Client: The target is a PqqD family protein from Bacteria division WOR-3.

Target sequence: MENPLPQILAKDPRYKSEAYVFVHDALGYTWQRLEQRRHVTGRELLEGIKDLALKRYGQMAHAVLRSWGVRTTDDFGNLVFNLVDAGLLSKTEEDRIEDFHAVYDFDDAFVGSYDIGDSSRTE

Starting nanobody, numbered sequentially: QVQLQESGGGLVQAGGSLRLSCAASGNDLSLYAMGWYRQAPGKEREFVAGIFSGGYTVYADSVKGRFTISRDNAKNTVYLQMNSLKPEDTAVYYCAVEGFGLFGYDEKYSYWGQGTQVTVSS

Predicted structure:
Amino acid sequence: MENPLPQILAKDPRYKSEAYVFVHDALGYTWQRLEQRRHVTGRELLEGIKDLALKRYGQMAHAVLRSWGVRTTDDFGNLVFNLVDAGLLSKTEEDRIEDFHAVYDFDDAFVGSYDIGDSSRTE
Amino acid sequence: QVQLQESGGGLVQAGGSLRLSCAASGNDLSLYAMGWYRQAPGKEREFVAGIFSGGYTVYADSVKGRFTISRDNAKNTVYLQMNSLKPEDTAVYYCAVEGFGLFGYDEKYSYWGQGTQVTVSS
Repeated sequence: MENPLPQILAKDPRYKSEAYVFVHDALGYTWQRLEQRRHVTGRELLEGIKDLALKRYGQMAHAVLRSWGVRTTDDFGNLVFNLVDAGLLSKTEEDRIEDFHAVYDFDDAFVGSYDIGDSSRTE
Repeated sequence: QVQLQESGGGLVQAGGSLRLSCAASGNDLSLYAMGWYRQAPGKEREFVAGIFSGGYTVYADSVKGRFTISRDNAKNTVYLQMNSLKPEDTAVYYCAVEGFGLFGYDEKYSYWGQGTQVTVSS
């Protein structure tokens, strides 16, 4: 079975395959949480990404994302639009990559709470 | 061009189980969301279950806990394990490639199979 991901990675070597798979799951995670199943906004997706990353990776979320080449919310925009360009996702006319610009700081979202050892967090 | 072939439907007694399969050909679908929908006589087609590329699964409330969606990317195949079947599960079940846009579902990018009949007798 051929996977279209090698073509994406060849065109944009900034990110590992794991980042694309994660963002796709985060779309499903975000979509499921909407009161009505509709198009997810870029801001909603970014909040779902934050929530899913913390749920899956806990205190290591920032480090895991960095290992994939993802350091900012702008990087998530690049991942999403690379999937759109490859025909794996579609967008509306209102969807812009600028919606992902500087929406939150990874240090505040992930690493800022790492050093307290909060046992209420999932790993 | 994507082609989807459902199989595994049939007649089953209430409380029984069935496993539906959806074999895809034409494209590698491992990075697409795949789903199952159903349509009972006189009703609109409704979402049943979906699975995303990393394995995240979503379910309609009416089937949660009884149905399990899974995929085998090596075979380009999606499955629906249906347990504890009820007469209200009677419907034609359709496999679909989900046309998810950047911001959610977009039907113009969805592809559908021909459907397989599931009948649950009381």

Consultant: All structures and binding effects here are model predictions, with nothing measured.

Client: What does Ser53Asn+Phe100Tyr+Gly104Ala do? Binder Ser53 hydrogen-bonds to target His24, Phe100 rests against target Leu27 and Trp31, and Gly104's backbone bonds to target His39.

Consultant: It is predicted to impair binding severely, so the start stays. The model cannot place this variant reliably, leaving no contacts to explain why.

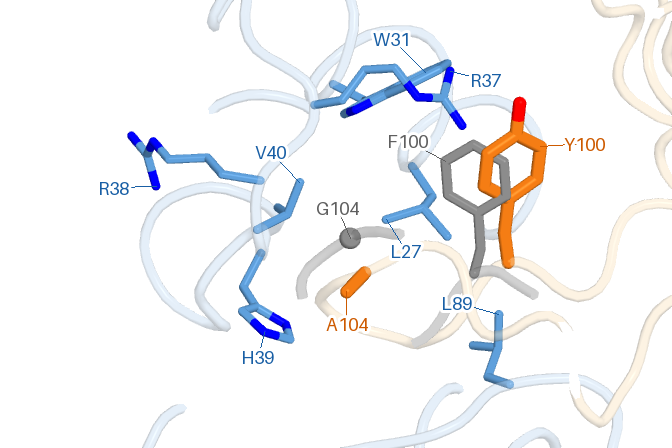
Phe100Tyr and Gly104Ala near target Leu27, Trp31 and His39, with old side chains gray, new ones orange and target residues blue. In every panel, a dashed line is a polar contact in that particular model; the description keeps to bonds found in a majority of the models.

Client: And Gly99Arg+Phe103Asp+Ser110Ala? Of these, only Phe103 has steady contacts, with the target's His39 to Gly42 and Asp95.

Consultant: Predicted binding is improved, making this the best design so far. Arg99 hydrogen-bonds to target Gly87's backbone and lies against Leu88, while Asp103 bonds to target Ser90 beside Lys91. Ala110 makes no steady contact. The new polar pairings may help, but their effects cannot be separated.

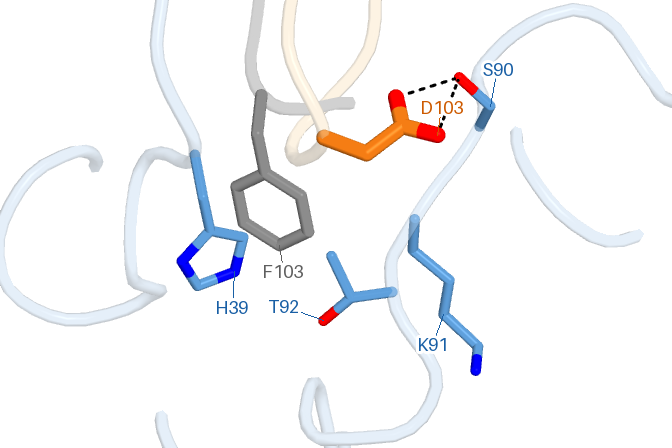
Phe103Asp near target His39, Ser90 and Lys91, with the old binder laid onto the new pose.

Client: From there, what about Asp103Ser, replacing the side chain touching target Ser90 and Lys91?

Consultant: Predicted binding is essentially unchanged, and Asp103 stays. Serine also bonds to target Ser90, so the negative charge seems dispensable.

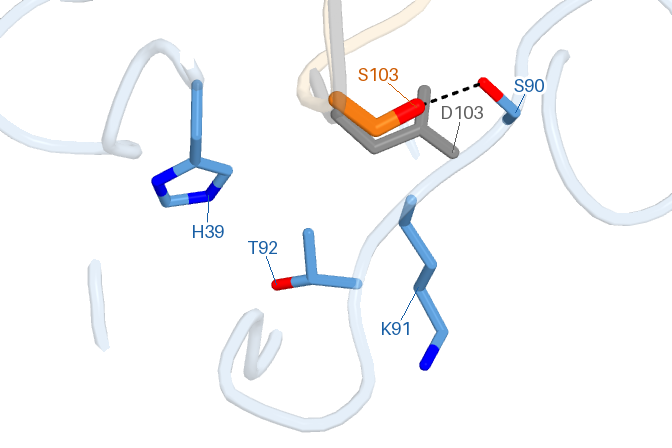
Asp103Ser near target Ser90 and Lys91.

Client: How does Val58Ile fare? The valine only grazes target Gln32.

Consultant: This variant is a better predicted binder and is carried forward. Isoleucine packs against target Gln32, its extra carbon probably closing a small gap.

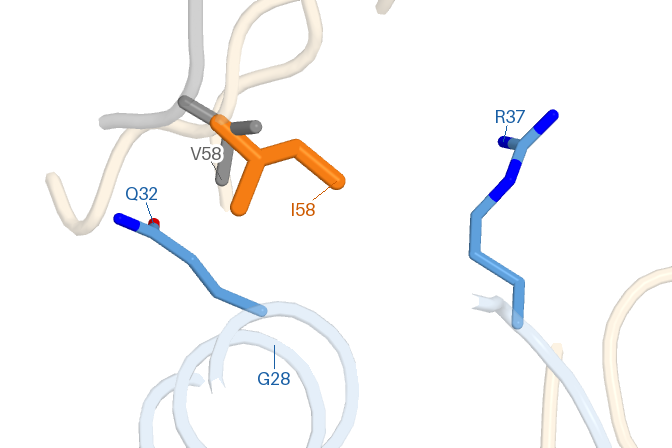
Val58Ile near target Gly28 and Gln32.

Client: Consider Asp28Ile+Ser53Ala+Phe100Trp. Asp28 touches target Asn3, Ser53 bonds to target His24 and Asp25, and Phe100 meets target Trp31 and Ser90.

Consultant: Together they are predicted to improve binding, and all are kept. Ile28 has no steady partner, Ala53 retains the backbone bonds, and Trp100 spans target Leu27 and Trp31. The larger ring plausibly covers this hydrophobic patch better, though its share is unknown.

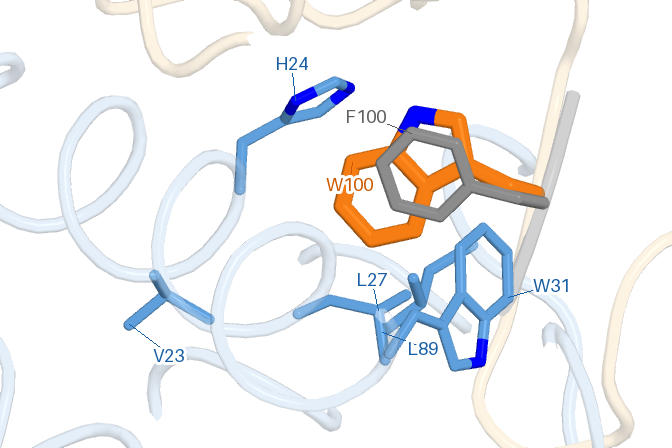
Phe100Trp near target Leu27 and Trp31.

Client: What of Tyr105Pro? The tyrosine leans on target Arg37, and their backbones hydrogen-bond.

Consultant: The variant is more likely to bind, by the model, and becomes the best design so far. Proline merely brushes target Trp31, so contacts don't explain the gain. It may stiffen the binder's CDR3 loop in a useful shape.

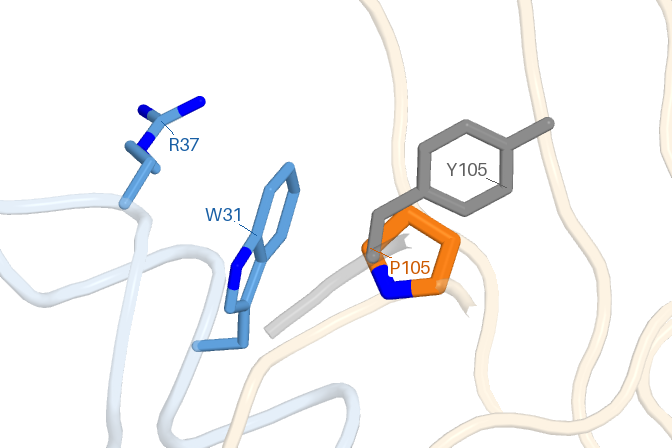
Tyr105Pro near target Trp31 and Arg37.

Client: And Phe52Val+Leu102Lys+Asp103Gly? Phe52 covers target His24, Asp25 and Gly28; Leu102 pairs backbones with target Val40 and Ser90; Asp103 bonds to target Ser90.

Consultant: Predicted binding is sharply reduced, with no dependable placement, and the variant is dropped. Shrinking one hydrophobic contact while adding charge at another could be responsible.

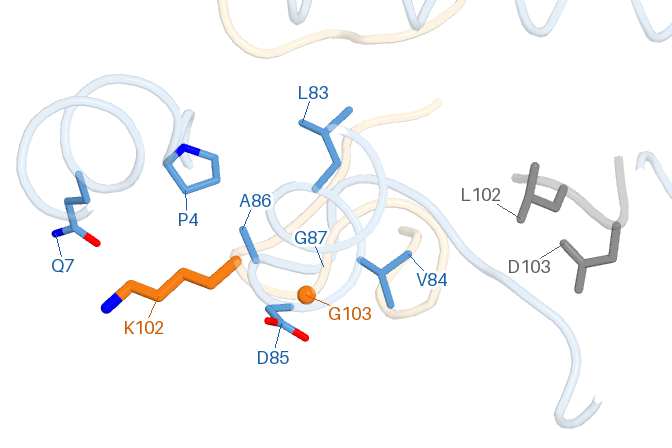
Leu102Lys and Asp103Gly near target Leu83 to Gly87, with the variant laid onto the earlier design's pose.

Client: What about Leu31Gly+Asp103Gly+Lys108Glu? Leu31 nestles among target Leu5, Tyr20, Val21, His24 and Leu88. Asp103 meets target Ser90 and Lys91, and Lys108 has no steady partner.

Consultant: This is a far poorer predicted binder, also discarded. Both glycines only skim the target, and Glu108 stays unpaired. Emptying Leu31's largely hydrophobic niche is a plausible cause.

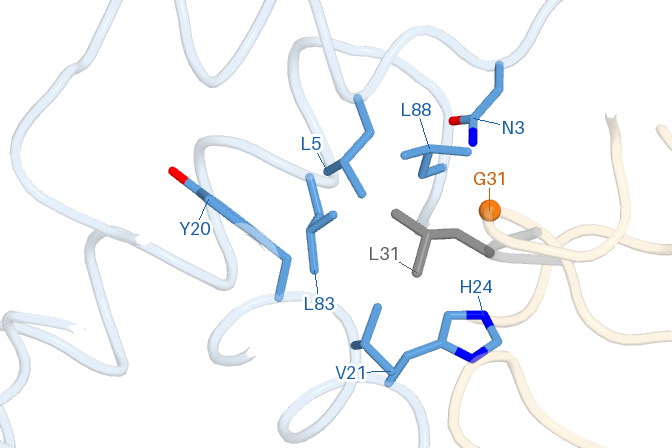
Leu31Gly near target Leu5, Tyr20, Val21, His24 and Leu88.

Client: How about Phe52Asn+Ile58Tyr+Gly101Gln? Phe52 lies over target His24, Asp25 and Gly28, Ile58 meets target Trp31 and Gln32, and Gly101 grazes target Leu27, Leu89 and Ser90.

Consultant: By the model, it is much less likely to bind, and it is set aside. No reliable arrangement emerges, so ring loss at 52 and crowding at 58 or 101 remain guesses.

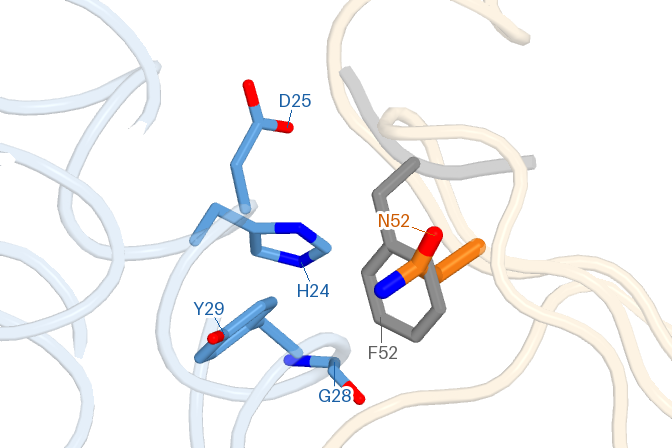
Phe52Asn near target His24, Asp25 and Gly28.

Client: What does Asp103Gly do alone, removing the side chain that meets target Ser90 and Lys91?

Consultant: Predicted binding holds about level, and Asp103 remains. Glycine just brushes target His39 and Thr92. This side chain appears optional, which points to the accompanying substitutions in both earlier variants containing Gly103.

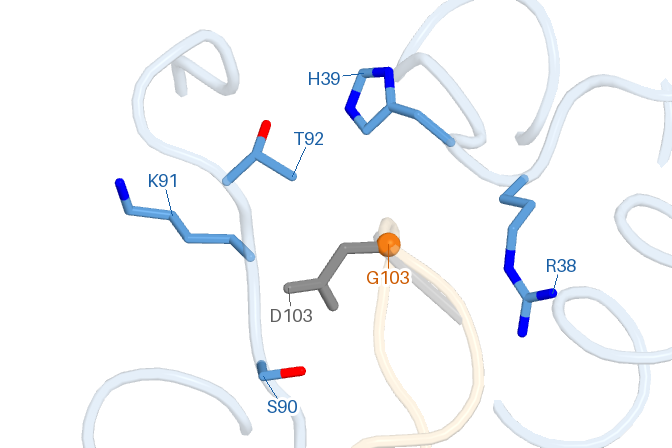
Asp103Gly near target His39, Ser90, Lys91 and Thr92.

Client: And Tyr56Ser? The tyrosine lies along target Asp25, Gly28 and Tyr29, its backbone bonding to Asp25.

Consultant: That is predicted to impair binding, so tyrosine stays. Serine adds hydrogen bonds to target Asp25 and Arg56 but loses Gly28 and Tyr29. The bonds apparently cannot replace the ring's packing.

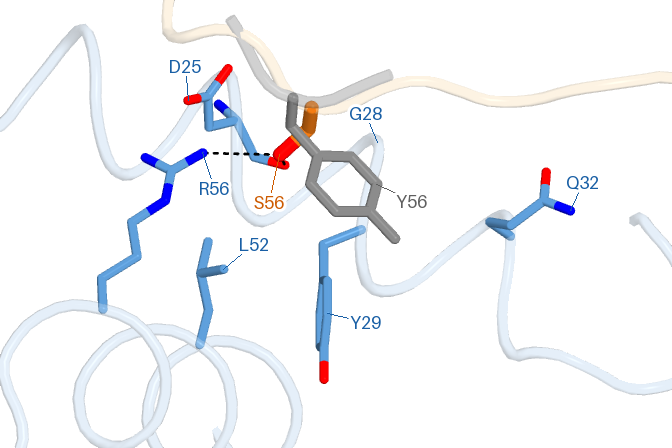
Tyr56Ser near target Asp25, Gly28, Tyr29 and Arg56.

Client: What about Tyr56Phe, at that same contact with target Asp25, Gly28 and Tyr29?

Consultant: Predicted binding is about the same, and the substitution is not adopted. Phenylalanine keeps those contacts and adds target Gln32, suggesting the ring matters more than the hydroxyl.

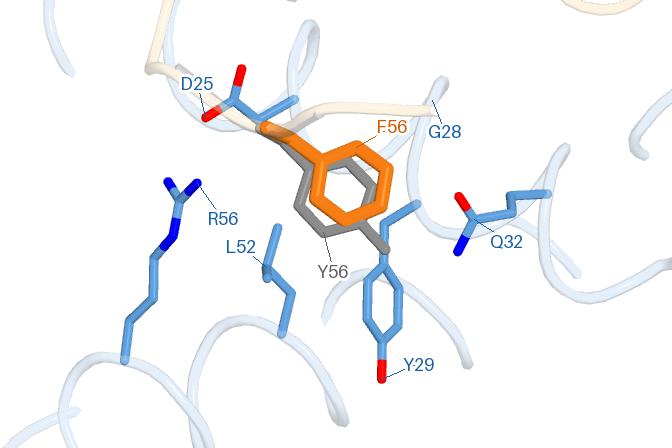
Tyr56Phe near target Asp25, Gly28, Tyr29 and Gln32.

Client: How does Glu98Val fare? The glutamate has no steady target contact.

Consultant: It is predicted to improve binding and gives the best design so far. Valine has no steady contact either, but binder Phe47 now meets target Trp31, and the backbones of binder Tyr59 and Asp103 bond to target Gln36 and Arg38, respectively. The effect is presumably indirect, perhaps through how CDR3 settles.

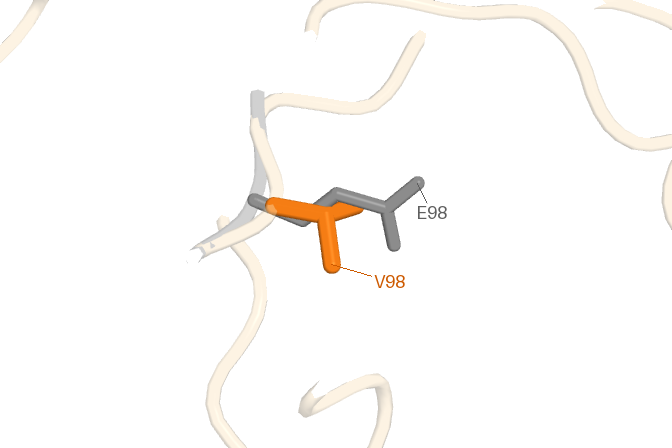
Glu98Val, with no target residue close enough to be drawn.

Client: And Tyr32Ser? This tyrosine only lightly touches target His24, Gly87 and Leu88.

Consultant: The variant is a poorer predicted binder and is not kept. Serine grazes only target His24, and the three contacts just gained disappear. The ring may support the neighboring binder loops.

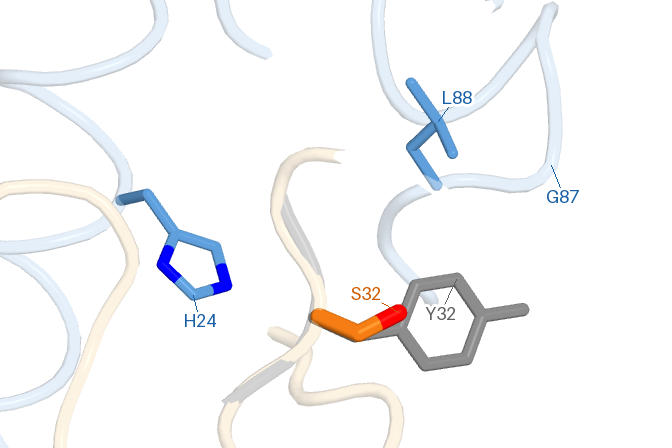
Tyr32Ser near target His24, Gly87 and Leu88.

Client: What of Asn27Ser+Leu31Val+Tyr32Phe? Asn27 brushes target Met1, Leu31 packs against target Leu5, Tyr20, Val21 and His24, and Tyr32 skims target His24, Gly87 and Leu88.

Consultant: Predicted binding is reduced, so none is retained. Ser27 grazes target Asn3, Phe32 meets target Met1 and Leu88, and Val31 touches target Asn3, Leu5 and Leu88. Valine may be too short to reach leucine's other partners, though this variant cannot isolate that.

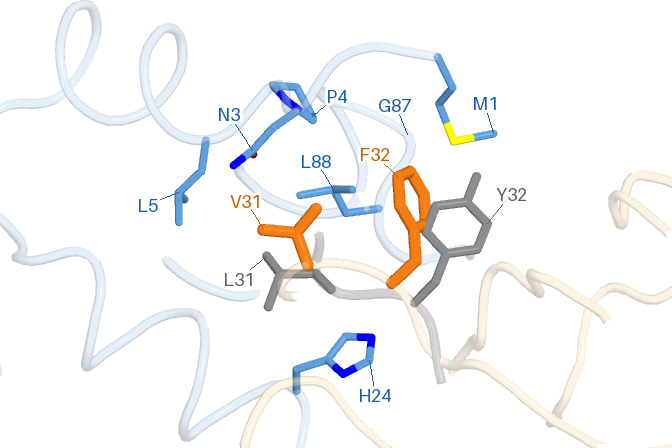
Leu31Val and Tyr32Phe near target Met1, Asn3, Leu5 and Leu88.

Client: Consider Gly54Asn+Tyr59Trp+Glu107Val. Gly54's backbone bonds to target Asp25, Tyr59's to target Gln32 and Gln36, and Glu107 forms a salt bridge with target Arg38.

Consultant: They are predicted to impair binding greatly and are discarded. Asn54 still bonds to target Asp25, but Trp59 and Val107 have no steady partners. The lost polar links could contribute, as could added bulk at 54.

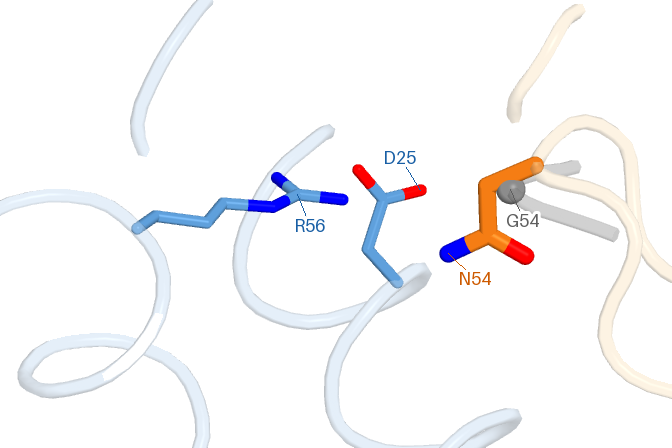
Gly54Asn near target Asp25 and Arg56, with the old binder laid onto the new pose.

Client: What does Gly54Leu do, at that backbone contact with target Asp25?

Consultant: The variant is far less likely to bind, by the model, so glycine stays. Leucine touches target Val21, Phe22, Asp25 and Arg56, but binder Ala53 loses target His24. A side chain here probably distorts the CDR2 turn, outweighing the extra packing.

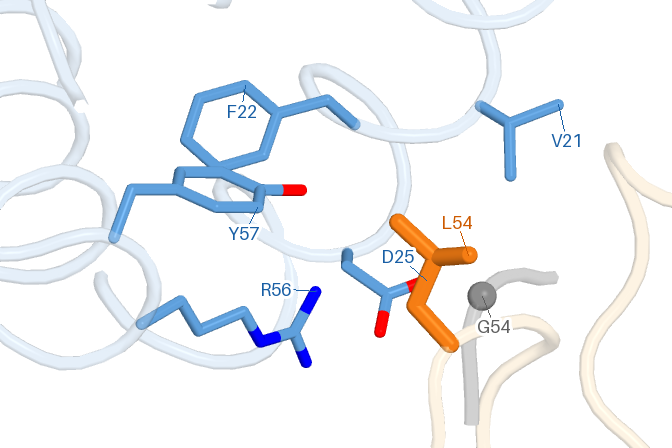
Gly54Leu near target Val21, Phe22, Asp25 and Arg56.

Client: And Ala53Ser+Val98Glu+Pro105Ile? Ala53 meets target His24, Val98 has no steady partner, and Pro105 now rests on target Trp31 and Arg38.

Consultant: Predicted binding is greatly reduced, and the variant is dropped. Ser53 adds a bond to target His24, Glu98 stays unpaired, and Ile105 only brushes target Arg37. Binder Tyr59 and Asp103 lose backbone bonds. Undoing the favorable substitutions at 98 and 105 may unsettle CDR3.

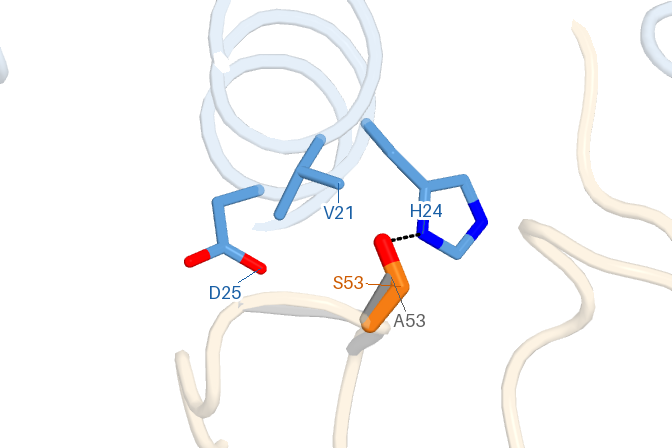
Ala53Ser near target Val21, His24 and Asp25.

Client: Which design is best overall?

Consultant: The one carrying Asp28Ile+Ser53Ala+Val58Ile+Glu98Val+Gly99Arg+Phe100Trp+Phe103Asp+Tyr105Pro+Ser110Ala. It is a far better predicted binder than the start, with a confidently modelled interface.

Its sequence: QVQLQESGGGLVQAGGSLRLSCAASGNILSLYAMGWYRQAPGKEREFVAGIFAGGYTIYADSVKGRFTISRDNAKNTVYLQMNSLKPEDTAVYYCAVVRWGLDGPDEKYAYWGQGTQVTVSS

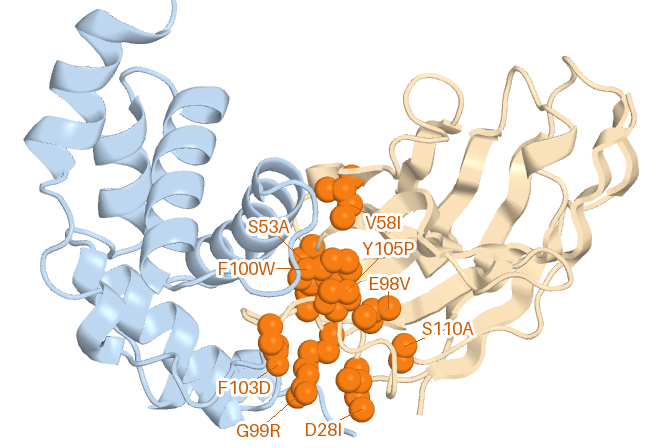
The final complex, target pale blue and binder pale orange, with side chains that differ from the start as orange spheres.

Client: What does this target want from a binder?

Consultant: The predictions favor hydrophobic cover along the target's helical face from Tyr20 to Gln32. On the binder, that means leucine at 31, rings at 52 and 56, isoleucine at 58, and Trp100 against target Trp31. Binder positions 53 to 55 are small, with backbones bonding to target His24 and Asp25.

The target's loops take mostly polar links: binder Arg99 to target Gly87, Leu102's backbone to target Val40 and Ser90, and Glu107 to target Arg38. Binder Val98, Pro105 and Tyr32 seem to help largely through shape, while 103 tolerates aspartate, serine or glycine. Support for 31, 52, 99, 100, 102 and 107 rests only on contacts and combined substitutions.

The predictions argue against bulk at binder position 54, serine in place of the rings at 32 or 56, and probably a shorter side chain at 31.